Designing a minibinder against CsgC

The target is the curli assembly protein CsgC.

Target sequence: MHTLLLLAALSNQITFTTTQQGDIYTVIPQVTLNEPCVCQVQILSVRDGVGGQSHTQQKQTLSLPANQPIELSRLSVNISSEDSVKIIVTVSDGQSLHLSQQWPPSAQ

Starting binder sequence: GIVTLDFGPGVFIVFPADPETAKELREIQKKLPSLSEEERKILFDIVVEEYFLRPKNAIVIFSPGNWENEFSYIPR

Modelled complex:
């Protein structure tokens, strides 16, 4: 009975599944909620390169179920040594729920 | 600059491209609305092979649904 208790401690989160082939990273942001939510979701990507900075912003209101990870998007990025990419996901109900997470993690 | 190629619902490639590459990509961009779904799939594979896999610093986005999308570029 006790082995499932560790899984229950990980509710309400944004996670990223990342695969890499060479310099190409495929990143799938996911959200897991402990209660259903009609939530505003934003996915912001920022590429910082030699000539400047590019931004992509995607926004949608989604009806998110509880207790299962929901894949939000799939982004494939080609990251050279001169450039950096950050992907920032936010999920909010406009009230008490506000989640934010970035890829790559800030401690690299 | 930046060139965004729209291949259909939720499928975008966003290129921060030098002026020469941007010129080529804008010609492709102009043709995309006139293509059928099957033609867009073929062109997507060609663009990925020619511009993305040969380190052109792009982002390919697959976000199905009715997302509000905004793309911008801030020069240094």
């Amino acid at each position: 009975m006790h082995t499932l208790l560790l899984l229950a401690a990980l509710s309400n989160q944004i996670t990223f599944t990342t695969t890499q082939q060479g310099d190409i990273y495929t990143v799938i942001p996911q959200v897991t909620l402990n209660e259903p939510c009609v939530c505003q979701v934003q996915i912001l990507s920022v590429r910082d390169g030699v000539g400047g900075q590019s931004h992509t912003q995607q926004k949608q209101t989604l009806s998110l179920p509880a207790n299962q990870p929901i894949e939000l998007s799939r982004l494939s990025v080609n990251i050279s040594s001169e450039d950096s990419v950050k992907i920032i996901v936010t999920v909010s109900d406009g009230q008490s729920l506000h989640l934010s997470q970035q890829w790559p993690p800030s401690a690299q | 600059g930046i060139v965004t190629l729209d291949f259909g619902p939720g499928v975008f490639i966003v290129f921060p491209a030098d002026p020469e590459t941007a010129k080529e990509l804008r010609e492709i961009q102009k043709k995309l609305p006139s293509l059928s779904e099957e033609e867009r799939k073929i062109l997507f594979d060609i663009v990925v092979e020619e511009y993305f896999l040969r380190p052109k610093n792009a982002i390919v986005i697959f976000s199905p649904g009715n997302w509000e999308n905004e793309f911008s570029y801030i020069p240094r």

Every structure and binding outcome described here comes from computational prediction, not from measurement.

Q: What happens when the starting binder takes Phe12 to Pro, Pro16 to Asn, Val60 to Ile and Gly65 to Glu?

A: Predicted affinity falls, so the start remains the working design. The variant cannot be placed reliably on the target, leaving its contacts unknown. Pro16 originally rests against target Arg47, and proline at position 12 removes a backbone hydrogen-bond donor from a binder strand. Either change could hurt, but neither is tested alone.

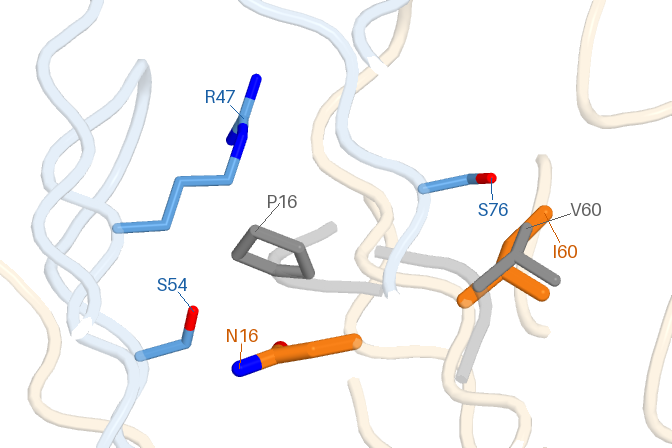
Binder Val60 to Ile and Pro16 to Asn, with old side chains gray, new ones orange, and target Arg47, Ser54 and Ser76 blue. These views use one predicted model apiece and draw its polar contacts as dashes; the text goes by what most predictions agree on, which may be fewer bonds.

Q: How does the binder respond to Asn66 to Asp?

A: Predicted affinity is essentially unchanged, and Asn66 stays. This loop residue only grazes target Gln60. Aspartate also brushes target Lys59 but forms no salt bridge, which may be why its charge adds little.

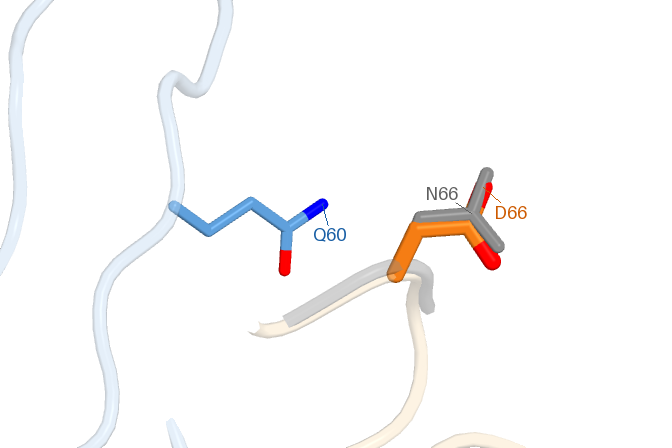
Binder Asn66 to Asp beside target Gln60.

Q: What about Thr4 to Val, Val60 to Ile, Phe62 to Glu and Gly65 to Glu together?

A: This variant is predicted to bind more tightly and becomes the working design. Binder positions 60 and 62, previously in faint contact, now pack against target Ser76 and Arg74 respectively and pair with their backbones. Glu62 also makes a backbone hydrogen bond to target Ser73, while binder Val4 and Glu65 have no lasting contact. Better strand pairing is a plausible cause, though no single substitution can be credited.

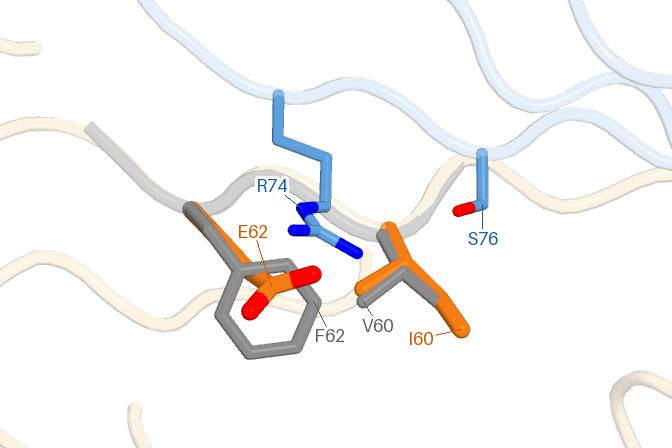
Binder Phe62 to Glu and Val60 to Ile, with target Arg74 and Ser76.

Q: What does Trp67 to Phe do in the binder's loop?

A: The score is about level, so Trp67 is retained. The smaller ring loses target Leu62 and Leu72 but still covers target Val41, Ile43, Gln58, Lys59 and Gln60. Covering that part of the patch with an aromatic ring appears sufficient.

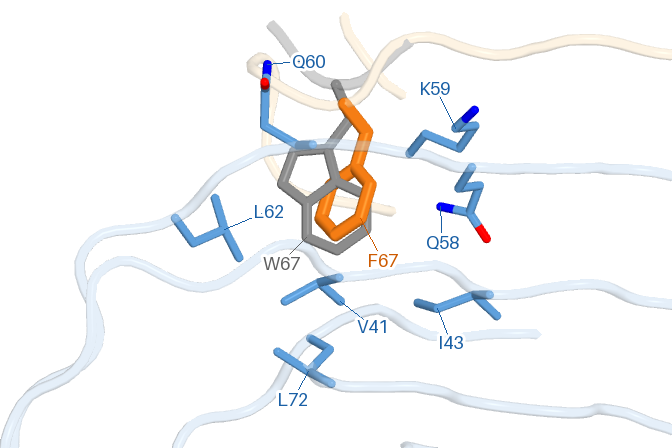
Binder Trp67 to Phe among target Val41, Ile43, Gln58, Lys59, Gln60, Leu62 and Leu72.

Q: How does a variant with Val14 to Ile, Ile60 to Val, Asn66 to Asp and Ser72 to Glu fare?

A: It is inferior by the score and is set aside. Valine at binder position 60 keeps the backbone pairing with target Ser76 but no longer packs against it, while the other substituted positions keep their contacts. Hydrogen bonds to target Arg47 and Ser73 also disappear. The shorter side chain may seat the strand less well, although its effect is not isolated.

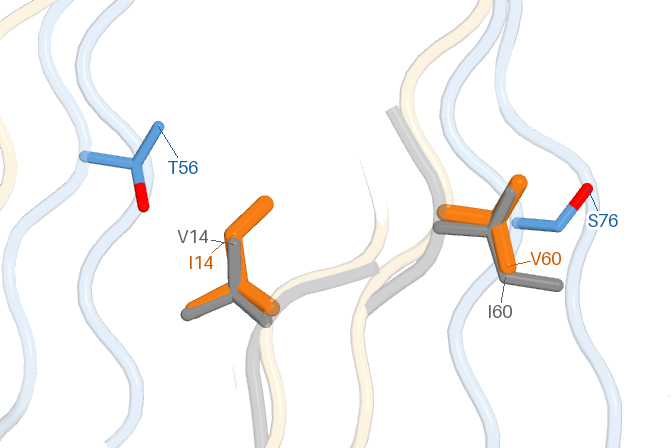
Binder Ile60 to Val and Val14 to Ile, with target Thr56 and Ser76.

Q: What is the effect of Ala17 to Pro?

A: Predicted affinity rises, and Pro17 joins the working design. The contacts do not explain this, since neither residue steadily touches the target. Proline restricts backbone motion, so it may hold this binder loop in a useful shape.

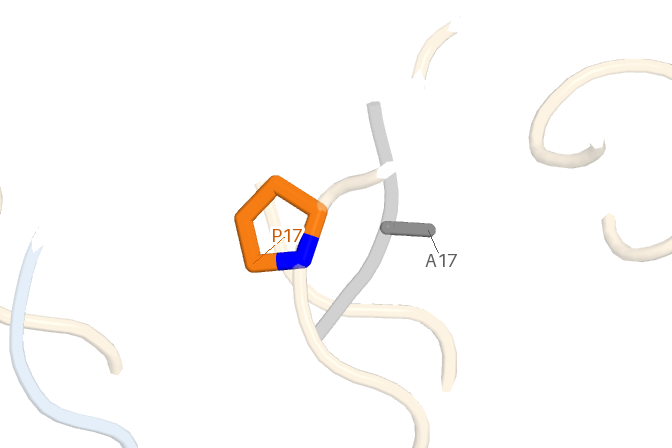
Binder Ala17 to Pro, with no target residue near enough to show.

Q: What follows from Phe71 to Leu?

A: Predicted affinity decreases sharply, so Phe71 stays. Both side chains lie against target Thr56 from a binder strand, but with leucine, binder Val14 loses its packing on that threonine. The broad, flat ring may fill this space and support its neighbours better than leucine can.

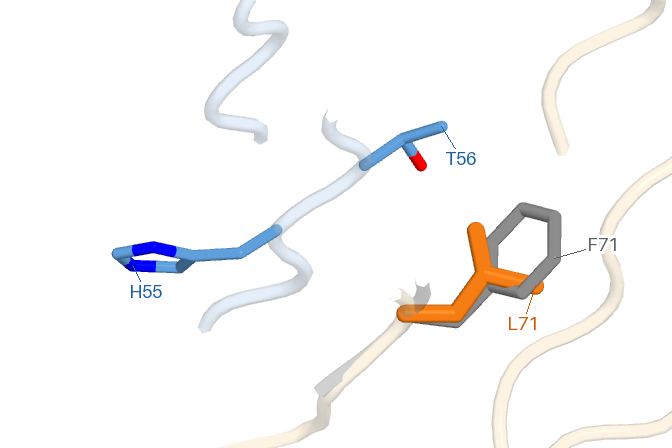
Binder Phe71 to Leu near target His55 and Thr56.

Q: What if the binder takes Ile61 to Glu, Glu62 to Leu, Ser63 to Asp and Ile74 to Thr?

A: The combination is expected to reduce affinity greatly and is dropped. No dependable binding arrangement emerges. In the working design, Ile61 sits against target Thr56 and Gln58, and Ile74 against target His55. Putting charged or polar groups into these packed sites could be costly, but the blame cannot be divided.

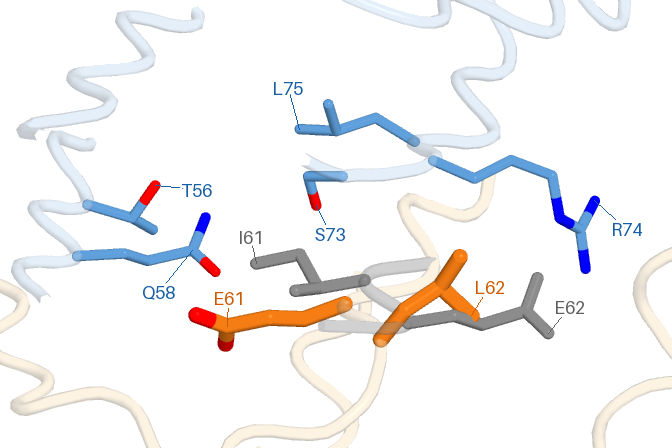
Binder Ile61 to Glu and Glu62 to Leu, with target Thr56, Gln58, Ser73, Arg74 and Leu75.

Q: How do Ile2 to Leu and Glu62 to Thr perform as a pair?

A: Predicted affinity increases, and both are carried forward. Near the binder's N-terminus, Leu2 settles against target Ser54, which isoleucine hardly reaches. Thr62 gives up packing on target Arg74 but preserves the backbone hydrogen bonds with target Ser73 and Arg74. Threonine generally suits strands, though this pair cannot show whether it helps.

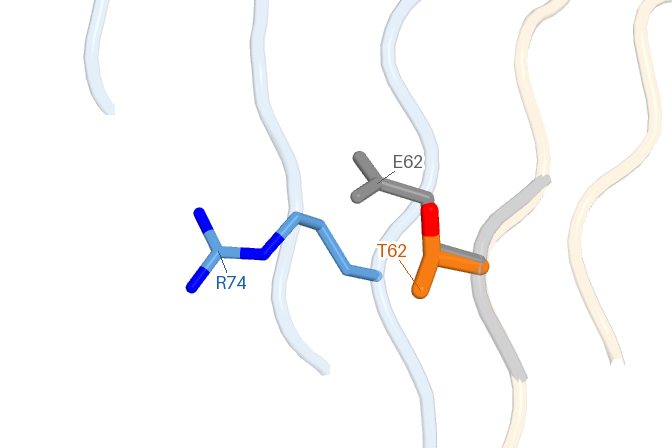
Binder Glu62 to Thr beside target Arg74.

Q: What comes of Thr62 to Glu with Tyr73 to Leu?

A: The variant is predicted to bind more weakly and is not kept. Glu62 gains a salt bridge with target Arg74. However, binder Tyr73 lies along target Gly52, Gln53 and Ser54 and hydrogen-bonds to the backbone of target Gly51 and Gly52, whereas leucine only skims this stretch. Losing the ring and its hydroxyl probably outweighs the new charge pair.

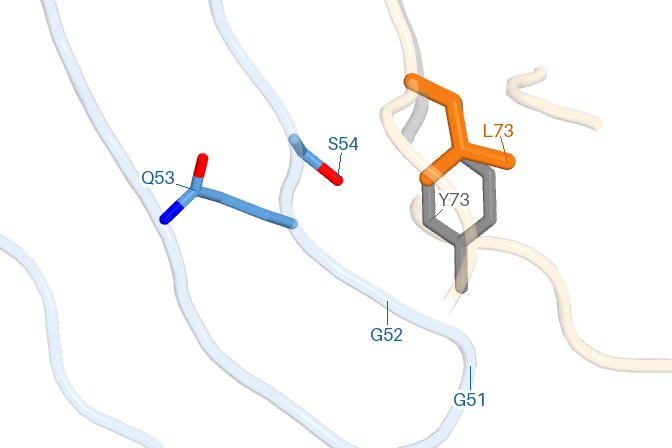
Binder Tyr73 to Leu along target Gly51, Gly52, Gln53 and Ser54.

Q: What does Leu2 to Ile do by itself?

A: Predicted affinity falls, and the working design keeps Leu2. Packing against target Ser54 fades to a marginal touch. The two side chains are the same size, so their branching seems to matter, and leucine likely contributed to the gain it shared with Thr62.

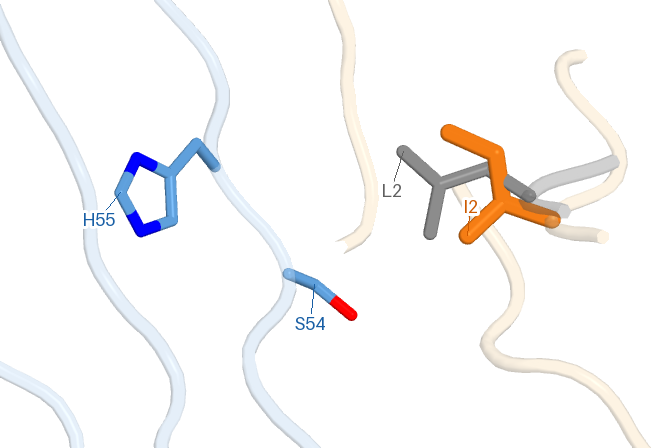
Binder Leu2 to Ile near target Ser54 and His55.

Q: How does the binder fare with Glu68 to Lys and Arg76 to Pro?

A: These substitutions are expected to reduce affinity, and neither is adopted. Lys68 maintains the strand's backbone pairing with target Lys59. Pro76, at the binder's C-terminus, leans on target Gly51 and Gly52 but loses the backbone hydrogen bond to Gly51, and binder Tyr73 loses part of its hold. Proline's rigidity and missing amide hydrogen make it the likelier cause.

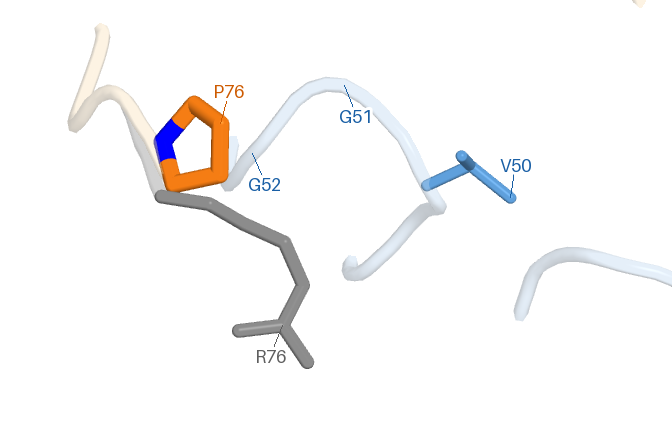
Binder Arg76 to Pro by target Val50, Gly51 and Gly52.

Q: What is the result of Leu53 to Ala with Ala58 to Glu?

A: This variant is far inferior by the score and is discarded. Shortening Leu53, in a binder helix, removes its hydrophobic contact with target Ile24. Glu58 forms a salt bridge with target Arg47, but it also approaches the like charge of target Asp83 and lacks alanine's backbone hydrogen bonds to target Arg47 and Asn78. Lost packing and repulsion may both contribute.

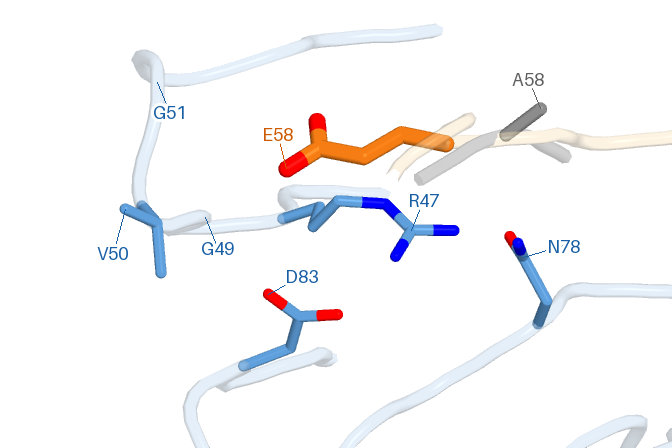
Binder Ala58 to Glu, with target residues including Arg47, Asn78 and Asp83.

Q: What happens with Pro55 to Ile, Ile59 to Val, Phe71 to Met and Tyr73 to Arg?

A: Predicted affinity falls steeply, leaving the working design unchanged. Val59 still meets target Val77 but no longer packs on target Arg47. Arg73 keeps a hydrogen bond to target Gly51 while losing tyrosine's packing. Met71 still touches target Thr56, and Ile55 retains the backbone hydrogen bond to target Asn78. Thinner packing along the binder's strands is a reasonable explanation.

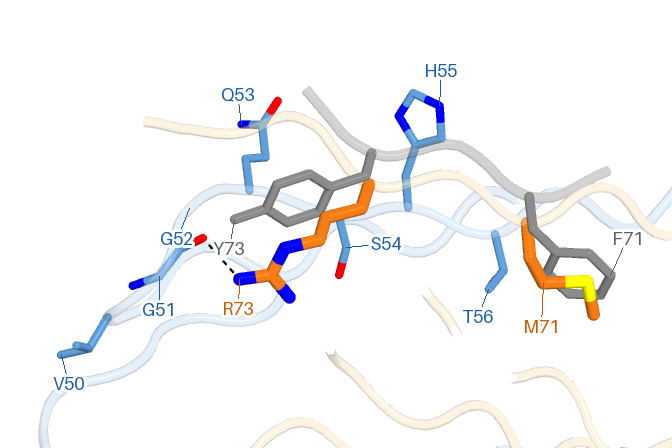
Binder Tyr73 to Arg and Phe71 to Met along target Val50 through Thr56.

Q: And what does Pro55 to Ile do alone?

A: It is expected to enhance affinity greatly, and it enters the working design. This loop position keeps its backbone hydrogen bond to target Asn78, but its neighbours change: binder Leu53 and Lys56 now bond to Asn78 too, and binder Asn57 bonds to the backbone of target Asp48. Removing proline may free the loop to fit better. The previous variant's loss therefore points to its other three substitutions, as a group.

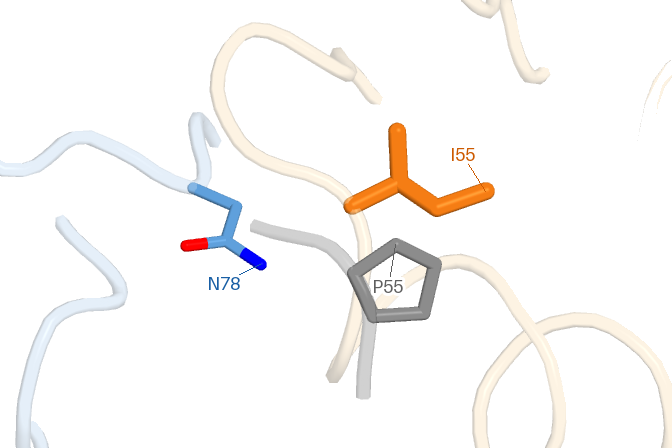
Binder Pro55 to Ile beside target Asn78.

Q: How do Ile59 to Gln, Phe71 to His, Tyr73 to Asn and Ile74 to Leu work out?

A: Predicted affinity decreases, and none is kept. Gln59, His71 and Asn73 add hydrogen bonds to target Ser45, Thr56 and Ser54 respectively. Meanwhile, position 59 loses packing on target Leu75, position 73 on target Gly52 through Ser54, and position 74 on target His55. Polar groups must shed water to form such bonds, so the gains may not repay the lost packing.

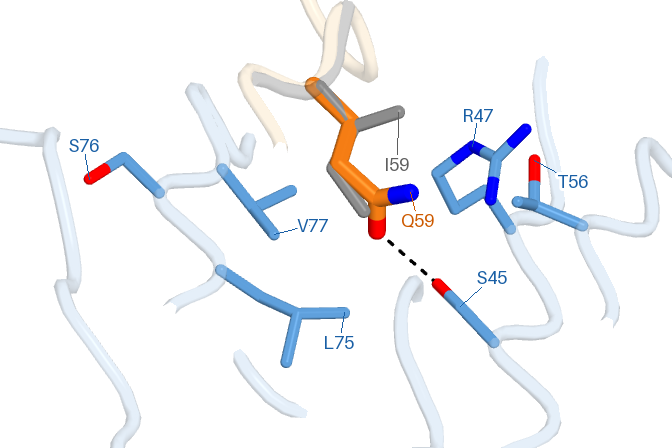
Binder Ile59 to Gln, with target residues including Ser45, Arg47, Leu75 and Val77.

Q: What is the effect of Arg76 to Phe?

A: Predicted affinity holds roughly steady, and Arg76 remains. Phenylalanine trades arginine's hydrogen bonds to the backbone of target Gly49 and Val50 for packing along target Val50 through Gln53. Unlike proline, both keep the backbone pairing with target Gly51, which may matter more than the side chain.

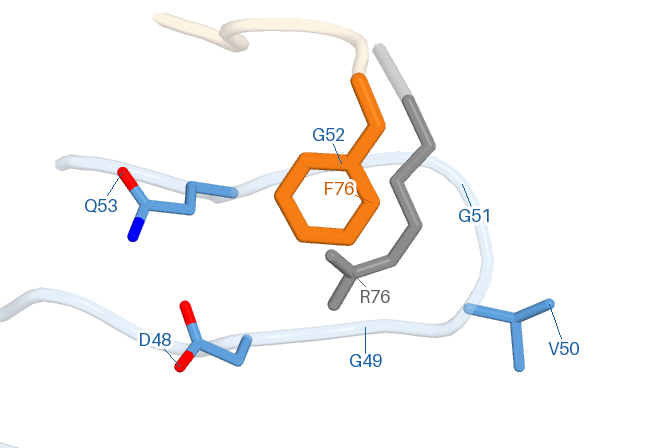
Binder Arg76 to Phe along target Asp48 through Gln53.

The best design overall carries Ile2 to Leu, Thr4 to Val, Ala17 to Pro, Pro55 to Ile, Val60 to Ile, Phe62 to Thr and Gly65 to Glu. It is predicted to bind far more tightly than the start, and its interface is modelled with confidence.

Final binder sequence: GLVVLDFGPGVFIVFPPDPETAKELREIQKKLPSLSEEERKILFDIVVEEYFLRIKNAIIITSPENWENEFSYIPR

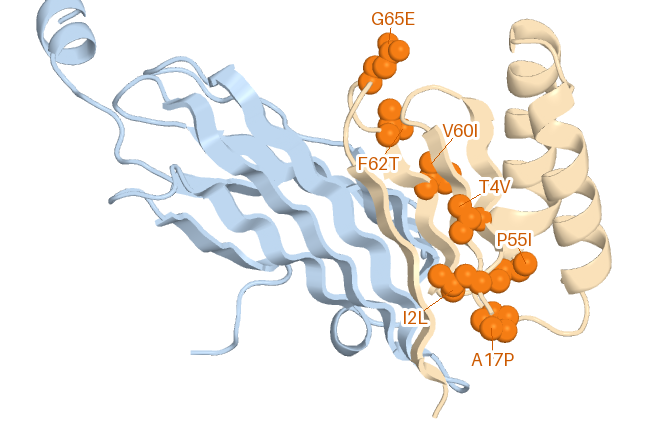
The final complex, with the target pale blue, the binder pale orange, and side chains that differ from the start as orange spheres.

The predictions favor a binder that pairs backbone to backbone with two target strands. Binder positions 57, 58, 60 and 62 follow target Arg74 through Asn78, and binder positions 68, 70, 72 and 74 follow target Gln53 through Lys59. Large nonpolar and aromatic side chains supply the packing: Trp or Phe at 67 over target Val41 and Ile43, Phe71 on target Thr56, and Leu2 on target Ser54. Binder Tyr73 and isoleucines at 59, 60, 61 and 74 also appear preferred, though that evidence comes from combined substitutions.

Around target Ile24 and Asn78, the favored design has hydrophobic Phe52 and Leu53, followed by a loop with isoleucine rather than proline at 55. Away from the interface, proline is preferred at binder position 17, and either Arg or Phe serves at 76. The predictions argue against Leu at 71 and Ile at 2. Less directly, they also discourage proline at 12 or 76, acidic residues at 58 or 61, and giving up close packing for an extra hydrogen bond or salt bridge.